# A minibinder against an ABM domain-containing protein

The target is an ABM domain-containing protein from Actinomycetota.

Target sequence: MKVGMIAHHYPHASHRKEFVARVHQVAEVFRSTPGCLSAECWQTDDAVTSIVQWESEEAFAASLVAVQAAGLDLAYDEREVRPREIIRLTAA

Starting binder sequence: QSYADLLFDALELSNQPPGAEIRKEQVETFAKGAKAIAAKGGKVSPAVVKLFISQFEEFAKANRSKLDEEEKKLAEETEEIIKKYRQ

Folding the sequences together gives this model.
């Protein structure tokens, strides 16, 4: 079953460029793992947004392991205005 | 509960600011996940197992001093279960 995720980061304005770069780094790692169908980086006026699709739960897990192994931070960062919003998606 | 749901739950728990109040439900979520992994034995993806263990250990490390006695028991039970799958 496909797995989807939308993640909105809400960085302080002075850190927006840094978060855009981070979201691209994470997306590149996701795209490099087996079963990641797409990983795209978007933005709104106040959010930096990733939209990701995986073919399976196993593919999702593999992507997360790869991001962690790359040393990328998955935890709350105090330079954000508020915690990132994570929306889980399943196929309709 | 699907393994994707367990992974999202773990991500949400790690997404909390330092000093956030811990709820019993958070500790119970990890305990349920450990029991689900144990029930499936070798049929669980190694990547899922590895990530779950990593998320639990980070949670436990950050929050050990904040757990009440009941929560400590659940965390210890979780740790004993995942010991068998640590690699």
């Amino acid at each position: 079953m496909k797995v989807g995720m939308i993640a909105h980061h809400y960085p302080h304005a002075s850190h927006r460029k840094e978060f855009v770069a981070r979201v691209h780094q994470v997306a590149e790692v996701f795209r490099s793992t087996p079963g990641c169908l797409s990983a795209e980086c978007w933005q709104t006026d106040d959010a930096v947004t990733s939209i990701v699709q995986w073919e399976s739960e196993e593919a999702f897990a593999a992507s997360l392991v790869a991001v962690q192994a790359a040393g990328l931070d998955l935890a709350y960062d105090e330079r954000e205005v508020r915690p990132r919003e994570i929306i889980r998606l399943t196929a309709a | 509960q699907s393994y994707a749901d367990l992974l999202f739950d773990a991500l949400e728990l790690s997404n909390q600011p330092p000093g956030a109040e811990i709820r019993k439900e958070q500790v119970e979520t990890f305990a349920k996940g450990a029991k689900a992994i144990a029930a499936k034995g070798g049929k669980v993806s190694p990547a899922v197992v590895k990530l779950f263990i990593s998320q639990f250990e980070e949670f436990a490390k950050a929050n050990r001093s904040k757990l009440d006695e009941e929560e400590k028991k659940l965390a210890e039970e979780t740790e004993e279960i995942i010991k068998k799958y640590r690699q």

Nothing here is measured in a lab: a prediction model supplies the structures, and its rating of the interface decides each outcome.

## Binder helices 1 and 3

Trial 1 makes D5E in helix 1, and it probably ranks lower than the starting design. Binder D5 forms a salt bridge and a backbone hydrogen bond with target R88. Glutamate keeps the charge but carries it one carbon farther out, which may suit that pairing less well. The model cannot place the variant reliably, so this remains a guess. The starting sequence stays as the working design.

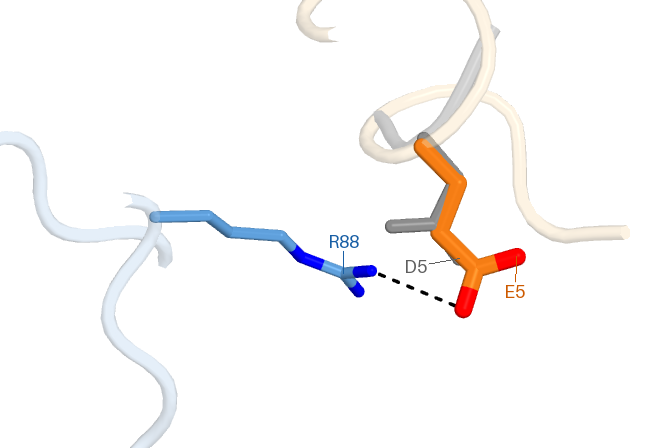
D5E beside target R88, with the old side chain in gray, the new one in orange and the target's residues in blue. Dashes in these pictures mark polar contacts in a single prediction; the text follows the consensus of the predictions, so the two can differ.

Trial 2, L51Y in helix 3, is predicted to strengthen binding. The leucine rests against target L64, while the tyrosine reaches both L64 and V65. Other binder residues gain contacts too: K50 meets target V65, Q55 hydrogen-bonds to target Q68, and N15 touches target P83. The broader ring plausibly covers this nonpolar stretch of target helix more fully. L51Y enters the working design.

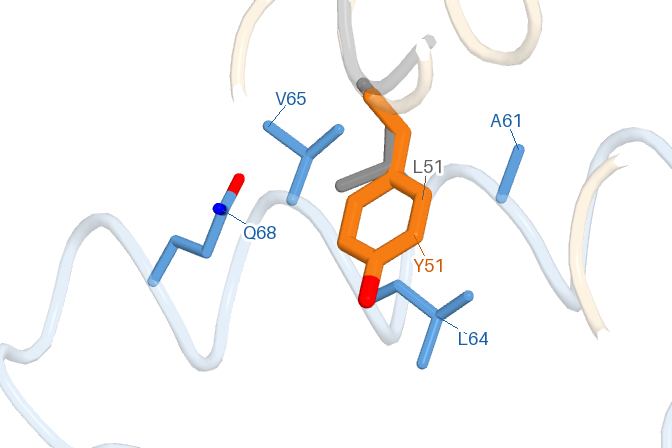
L51Y with target A61, L64, V65 and Q68.

Trial 3 tries L7Y in helix 1, and predicted affinity falls sharply. Binder L7 lies against target F60 and A61, a close nonpolar fit between helices. There is no dependable structure for the variant, but a long, rigid ring with a polar tip may be more than this space can hold. L7 stays.

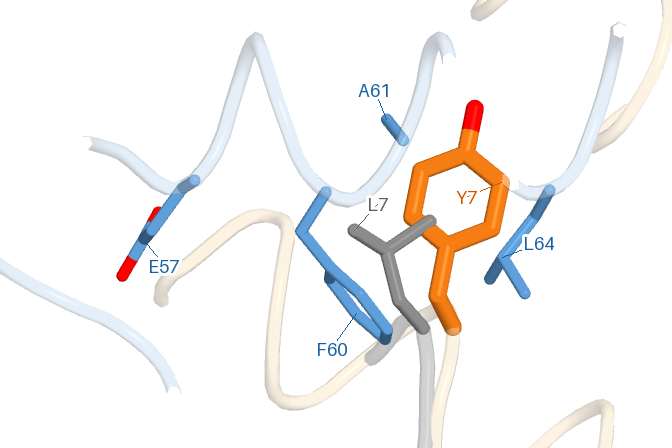
L7Y with target E57, F60, A61 and L64.

In trial 4, D9Y in helix 1 ranks lower. Binder D9 makes a salt bridge with target R88, which a neutral tyrosine cannot do. The variant's placement is uncertain, so the cost could come from the missing negative charge, the added bulk or both. The change is dropped.

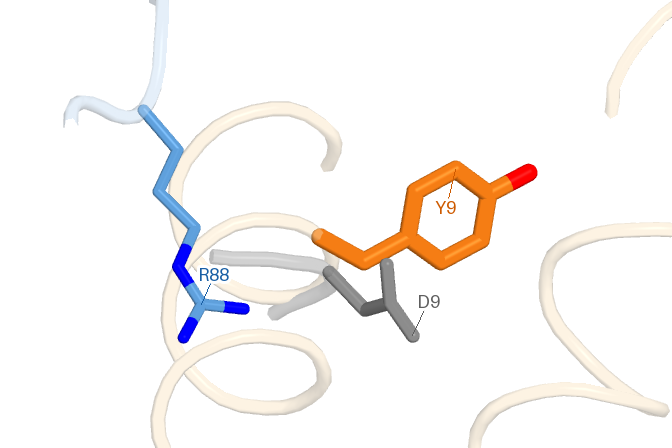
D9Y beside target R88.

Trial 5, F8Y in helix 1, is expected to reduce affinity. Binder F8 nestles among target V3, M5, F60, I86 and R88, where the strands meet a helix. Tyrosine keeps these neighbors and adds a hydrogen bond to the backbone of target G4. A buried hydroxyl has to give up its bonds to water, and the new bond may not repay that cost in a mostly nonpolar pocket. F8 is retained.

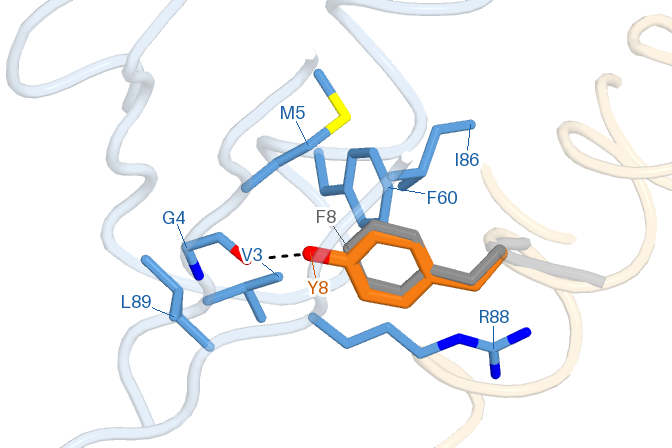
F8Y among target V3, G4, M5, F60, I86 and R88.

Trial 6 makes Y51F in helix 3, which ranks about level with the working design. Phenylalanine still leans on target L64 but no longer on V65. Elsewhere, binder Y3 gains contact with target E57, and binder Q16 replaces N15 against target P83. This suggests that the benefit at position 51 comes mainly from the aromatic ring, with the hydroxyl and the direct V65 contact both dispensable. The working design keeps Y51.

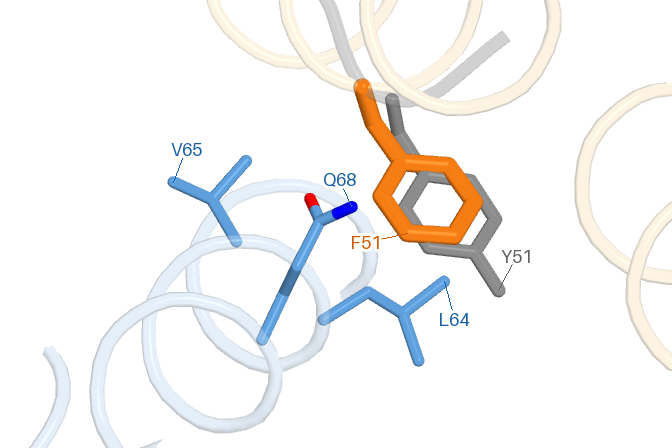
Y51F with target L64, V65 and Q68.

## The binder loop after helix 1

Trial 7, P17R, leaves predicted affinity about the same. Binder P17 sits against target Y76, and arginine holds that contact while extending to target D77. Binder Y3 also picks up target E57. In exchange, binder S14 loses its backbone hydrogen bond with target Y76, and binder N15 loses both its contact with target P83 and its bond to the backbone of target R84. The gains and losses may cancel, or may simply matter little. P17 stays.

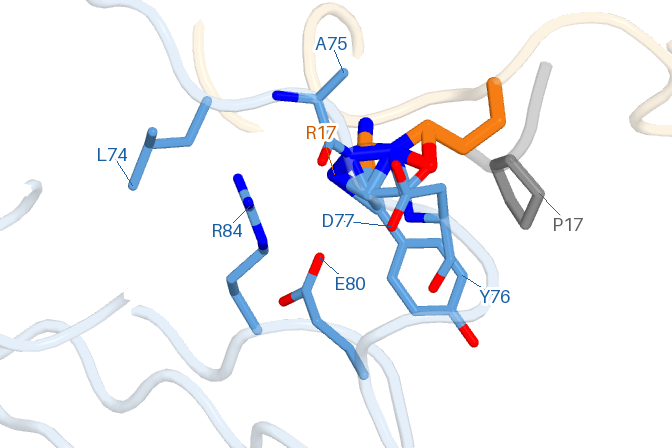
P17R, with the old binder laid onto the new pose, near target L74, A75, Y76, D77, E80 and R84.

With P17K in trial 8, the ranking is essentially unchanged. Lysine lies against target Y76 as proline does, with no other contact gained or lost. Since a rigid proline and two flexible, positively charged residues fare alike, some hydrocarbon surface beside Y76 may be all this position supplies. The change is not carried forward.

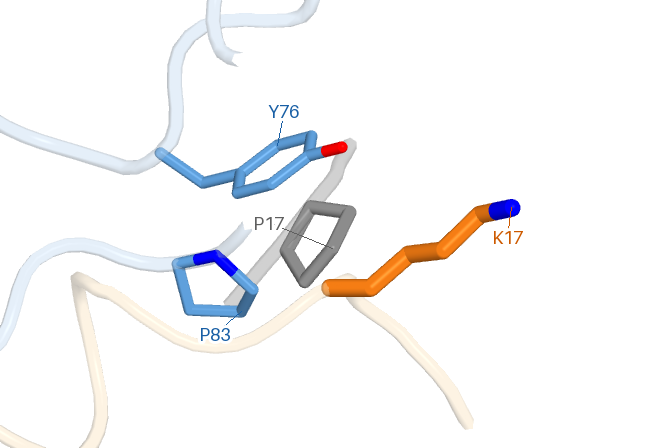
P17K with target Y76 and P83.

## The middle of binder helix 1

Trial 9 makes F8E, which underperforms in silico by a wide margin. It removes the ring that fills the pocket of target V3, M5, F60, I86 and R88, and the model finds no convincing arrangement for the new complex. Glutamate could in principle pair with R88, but losing the ring and putting a charge among nonpolar residues likely costs far more. F8 remains.

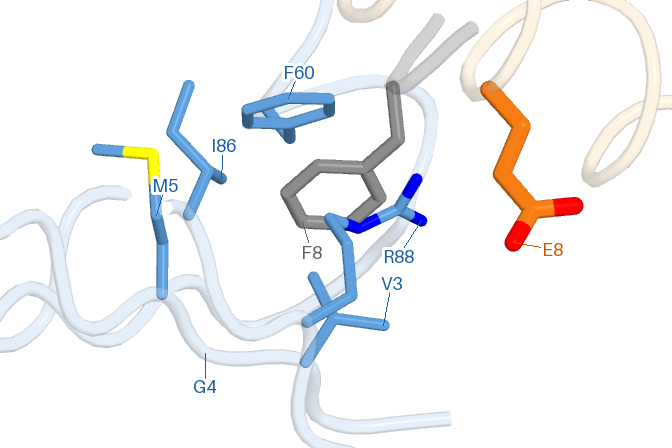
F8E among target V3, M5, F60, I86 and R88.

Trial 10 makes L11F, and predicted affinity rises. In the working design, binder L11 touches target I86, whereas phenylalanine reaches target M5, L64 and L74, spanning a strand, a helix and a loop. Binder S14 gives up its backbone bond with target Y76, and binder N15 lets go of target P83 and the R84 backbone. Fuller nonpolar packing beside binder F8 appears to outweigh these losses at the edge. L11F joins L51Y in the working design.

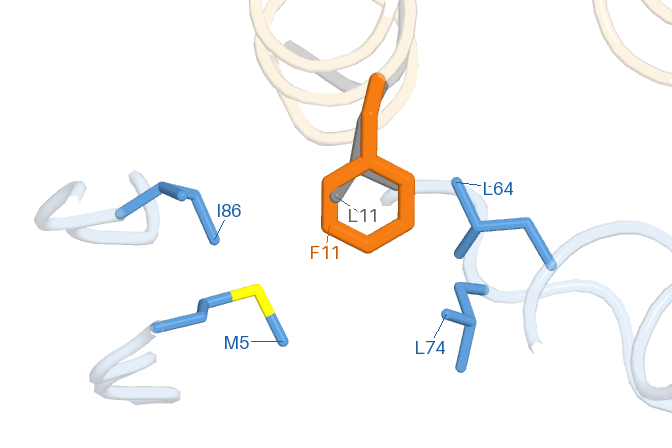
L11F with target M5, L64, L74 and I86.

Trial 11 repeats F8Y, now with F11 in place, and it ranks far lower. The tyrosine again hydrogen-bonds to the backbone of target G4, but this time it keeps its packing only with target F60 and R88, losing V3, M5 and I86. Binder F11 gains target I86 and binder Q55 bonds to target Q68, without making up the difference. The larger neighbor at position 11 may leave less room to accommodate the hydroxyl. The change is rejected.

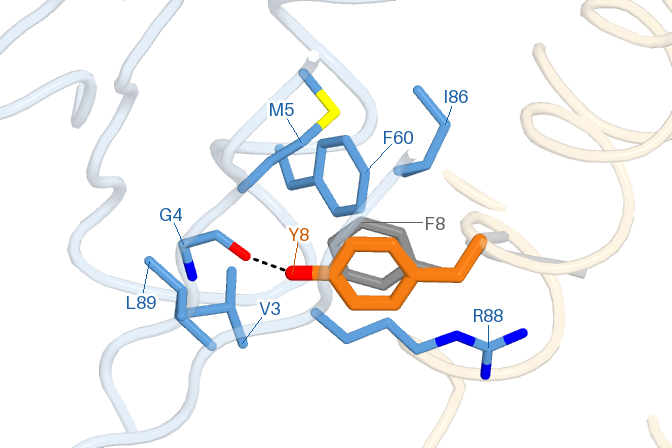
F8Y in the binder carrying F11, among target V3, G4, M5, F60, I86 and R88.

In trial 12, F8A is predicted to weaken binding greatly. A methyl group cannot span the pocket that phenylalanine fills between the target's strands and its F60, and the variant has no reliable placement. Alanine adds neither charge nor a polar group, so the result suggests that this site needs volume as well as nonpolar character. The working design keeps F8.

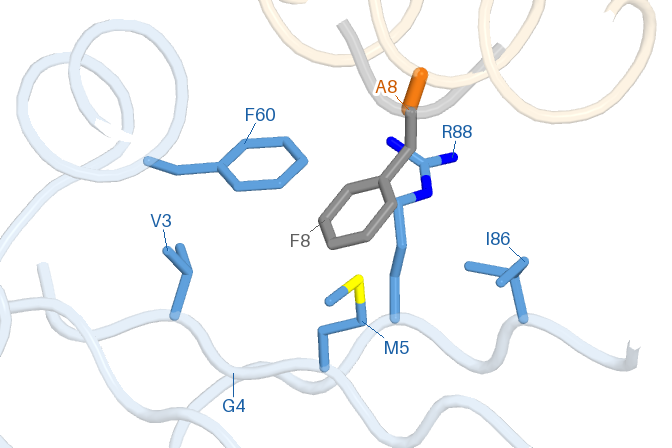
F8A among target V3, M5, F60, I86 and R88.

Trial 13, D9E, performs about the same in silico. Binder D9's salt bridge with target R88 disappears, and the glutamate finds no lasting partner. Binder E12 also loses its bridge to R88. Meanwhile, binder F11 gains target F60 and I86, and binder A4 trades its backbone hydrogen bond to target E57 for a packing contact. The bridge from position 9 therefore seems dispensable here, and the earlier D9Y result may reflect bulk or overall charge more than one lost bond. D9 stays.

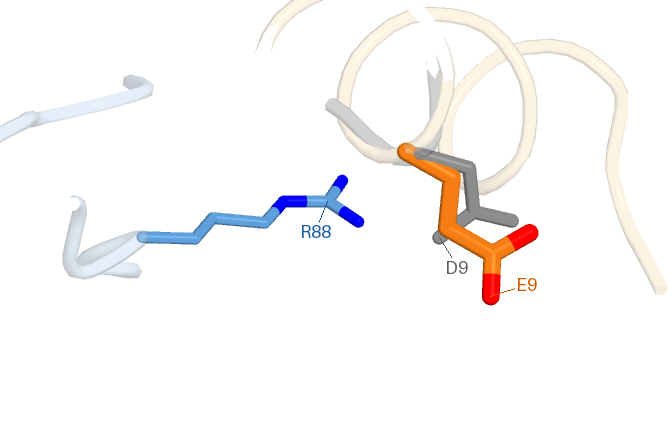
D9E beside target R88.

Trial 14 tries L7R, which is expected to reduce affinity severely. It puts a long, charged side chain where leucine meets target F60 and A61, and no trustworthy structure results. Taken with L7Y, this points to a snug nonpolar site with little tolerance for larger, more polar residues. L7 is retained.

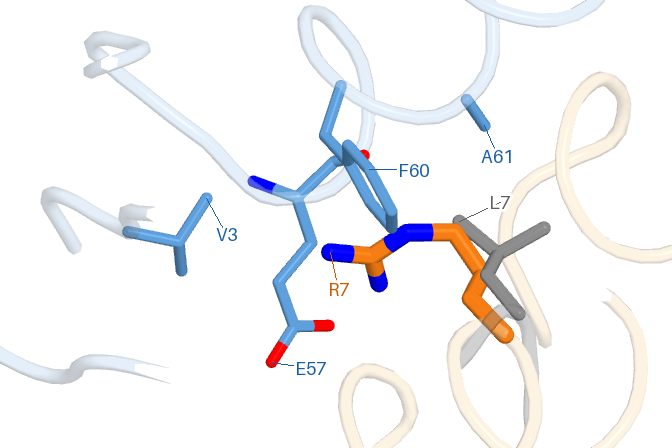
L7R with target V3, E57, F60 and A61.

## The two ends of binder helix 1

In trial 15, Y3K at the start of the helix ranks lower. Binder Y3 hydrogen-bonds through its backbone to target E57, while lysine only rests against that residue, with no salt bridge despite the opposite charges. The first turn of a helix exposes backbone NH groups that suit a carboxylate, and the new side chain may disturb this arrangement. Y3 stays.

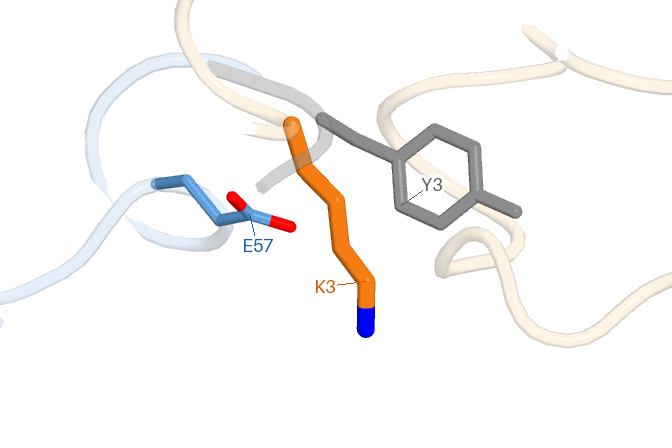
Y3K beside target E57.

Trial 16 makes S14V near the far end of the helix, and predicted affinity falls. Both serine and valine merely graze target A75 and Y76, and the contact that disappears is a distant one, between binder V48 and target A61. The local contacts do not explain the result, though a branched, nonpolar residue may fit this helix end less comfortably. The change is dropped.

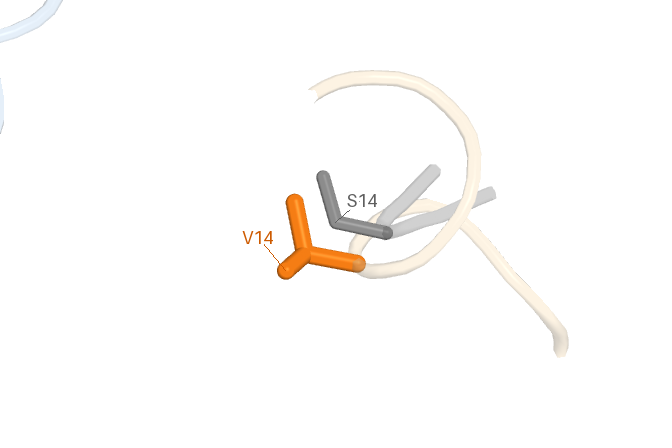
S14V, with no target residue close enough to be drawn.

Trial 17, S14Y, underperforms in silico. Where serine brushes target A75 and Y76, tyrosine brushes only A75. Binder A4 gains contact with target E57, and binder P18 with target Y76, so the contacts again offer no clear cause. Both replacements at position 14 add bulk without finding a surface to cover, which may be why the small, polar serine is preferred. S14 remains.

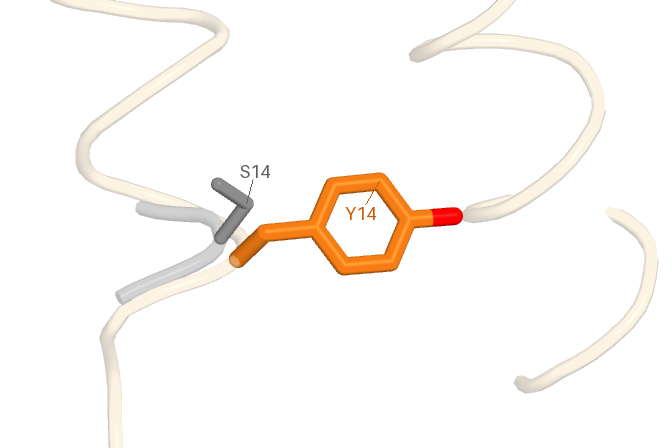
S14Y, with no target residue near enough to appear.

Trial 18 makes S2H, in the loop just before the helix, and it outperforms the working design in silico. Serine makes only glancing contact with target E57, and histidine lightly touches both E57 and target M1. The larger ring may cover a little more of the rim, but such faint contacts do not establish a reason. S2H is carried forward.

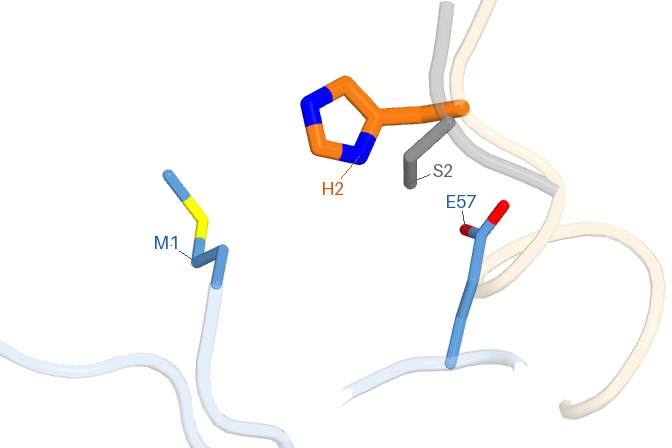
S2H with target M1 and E57.

## The whole interface

The best design overall is S2H+L11F+L51Y. It ranks far higher than the start, and its interface is predicted with confidence.

Final binder sequence: QHYADLLFDAFELSNQPPGAEIRKEQVETFAKGAKAIAAKGGKVSPAVVKYFISQFEEFAKANRSKLDEEEKKLAEETEEIIKKYRQ

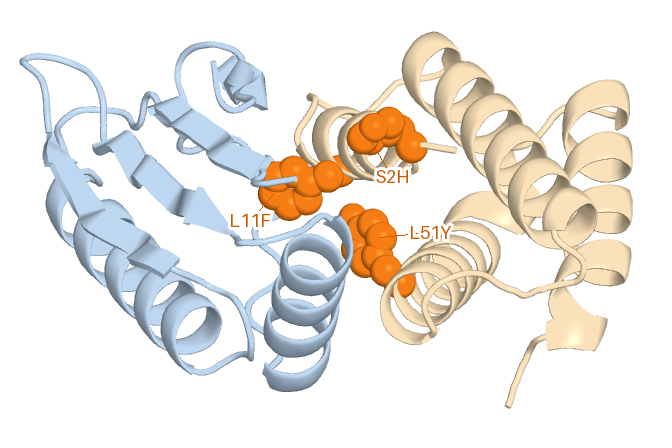
The final complex, with the target in pale blue, the binder in pale orange and the side chains of S2H+L11F+L51Y as orange spheres.

The predictions favor a nonpolar core on binder helix 1: leucine at position 7 against target F60 and A61, phenylalanine at 8 in the pocket of target V3, M5, F60, I86 and R88, and phenylalanine at 11 against target M5, L64 and I86. On helix 3 they favor an aromatic ring at position 51, either tyrosine or phenylalanine, over target L64.

Polar contacts surround this core in the model. The backbone of binder Y3 and A4 bonds to target E57, while binder D5, D9 and E12 pair with target R88. Binder N15 bonds to target R84, and binder Q55 and E58 to target Q68, though no trial changes those residues. Aspartate is probably preferable at position 5, either acidic residue serves at 9, and position 17 accepts proline, lysine or arginine. Histidine is favored over serine at 2, for unclear reasons.

The predictions argue against larger, more polar residues at binder position 7, and against a charge, a hydroxyl or a small side chain at 8. They also disfavor lysine at 3, tyrosine at 9, and valine or tyrosine at 14. Above all, they favor filling the target's nonpolar surface with side chains of matching size and keeping polar groups out of its central pocket, even when these offer an extra hydrogen bond.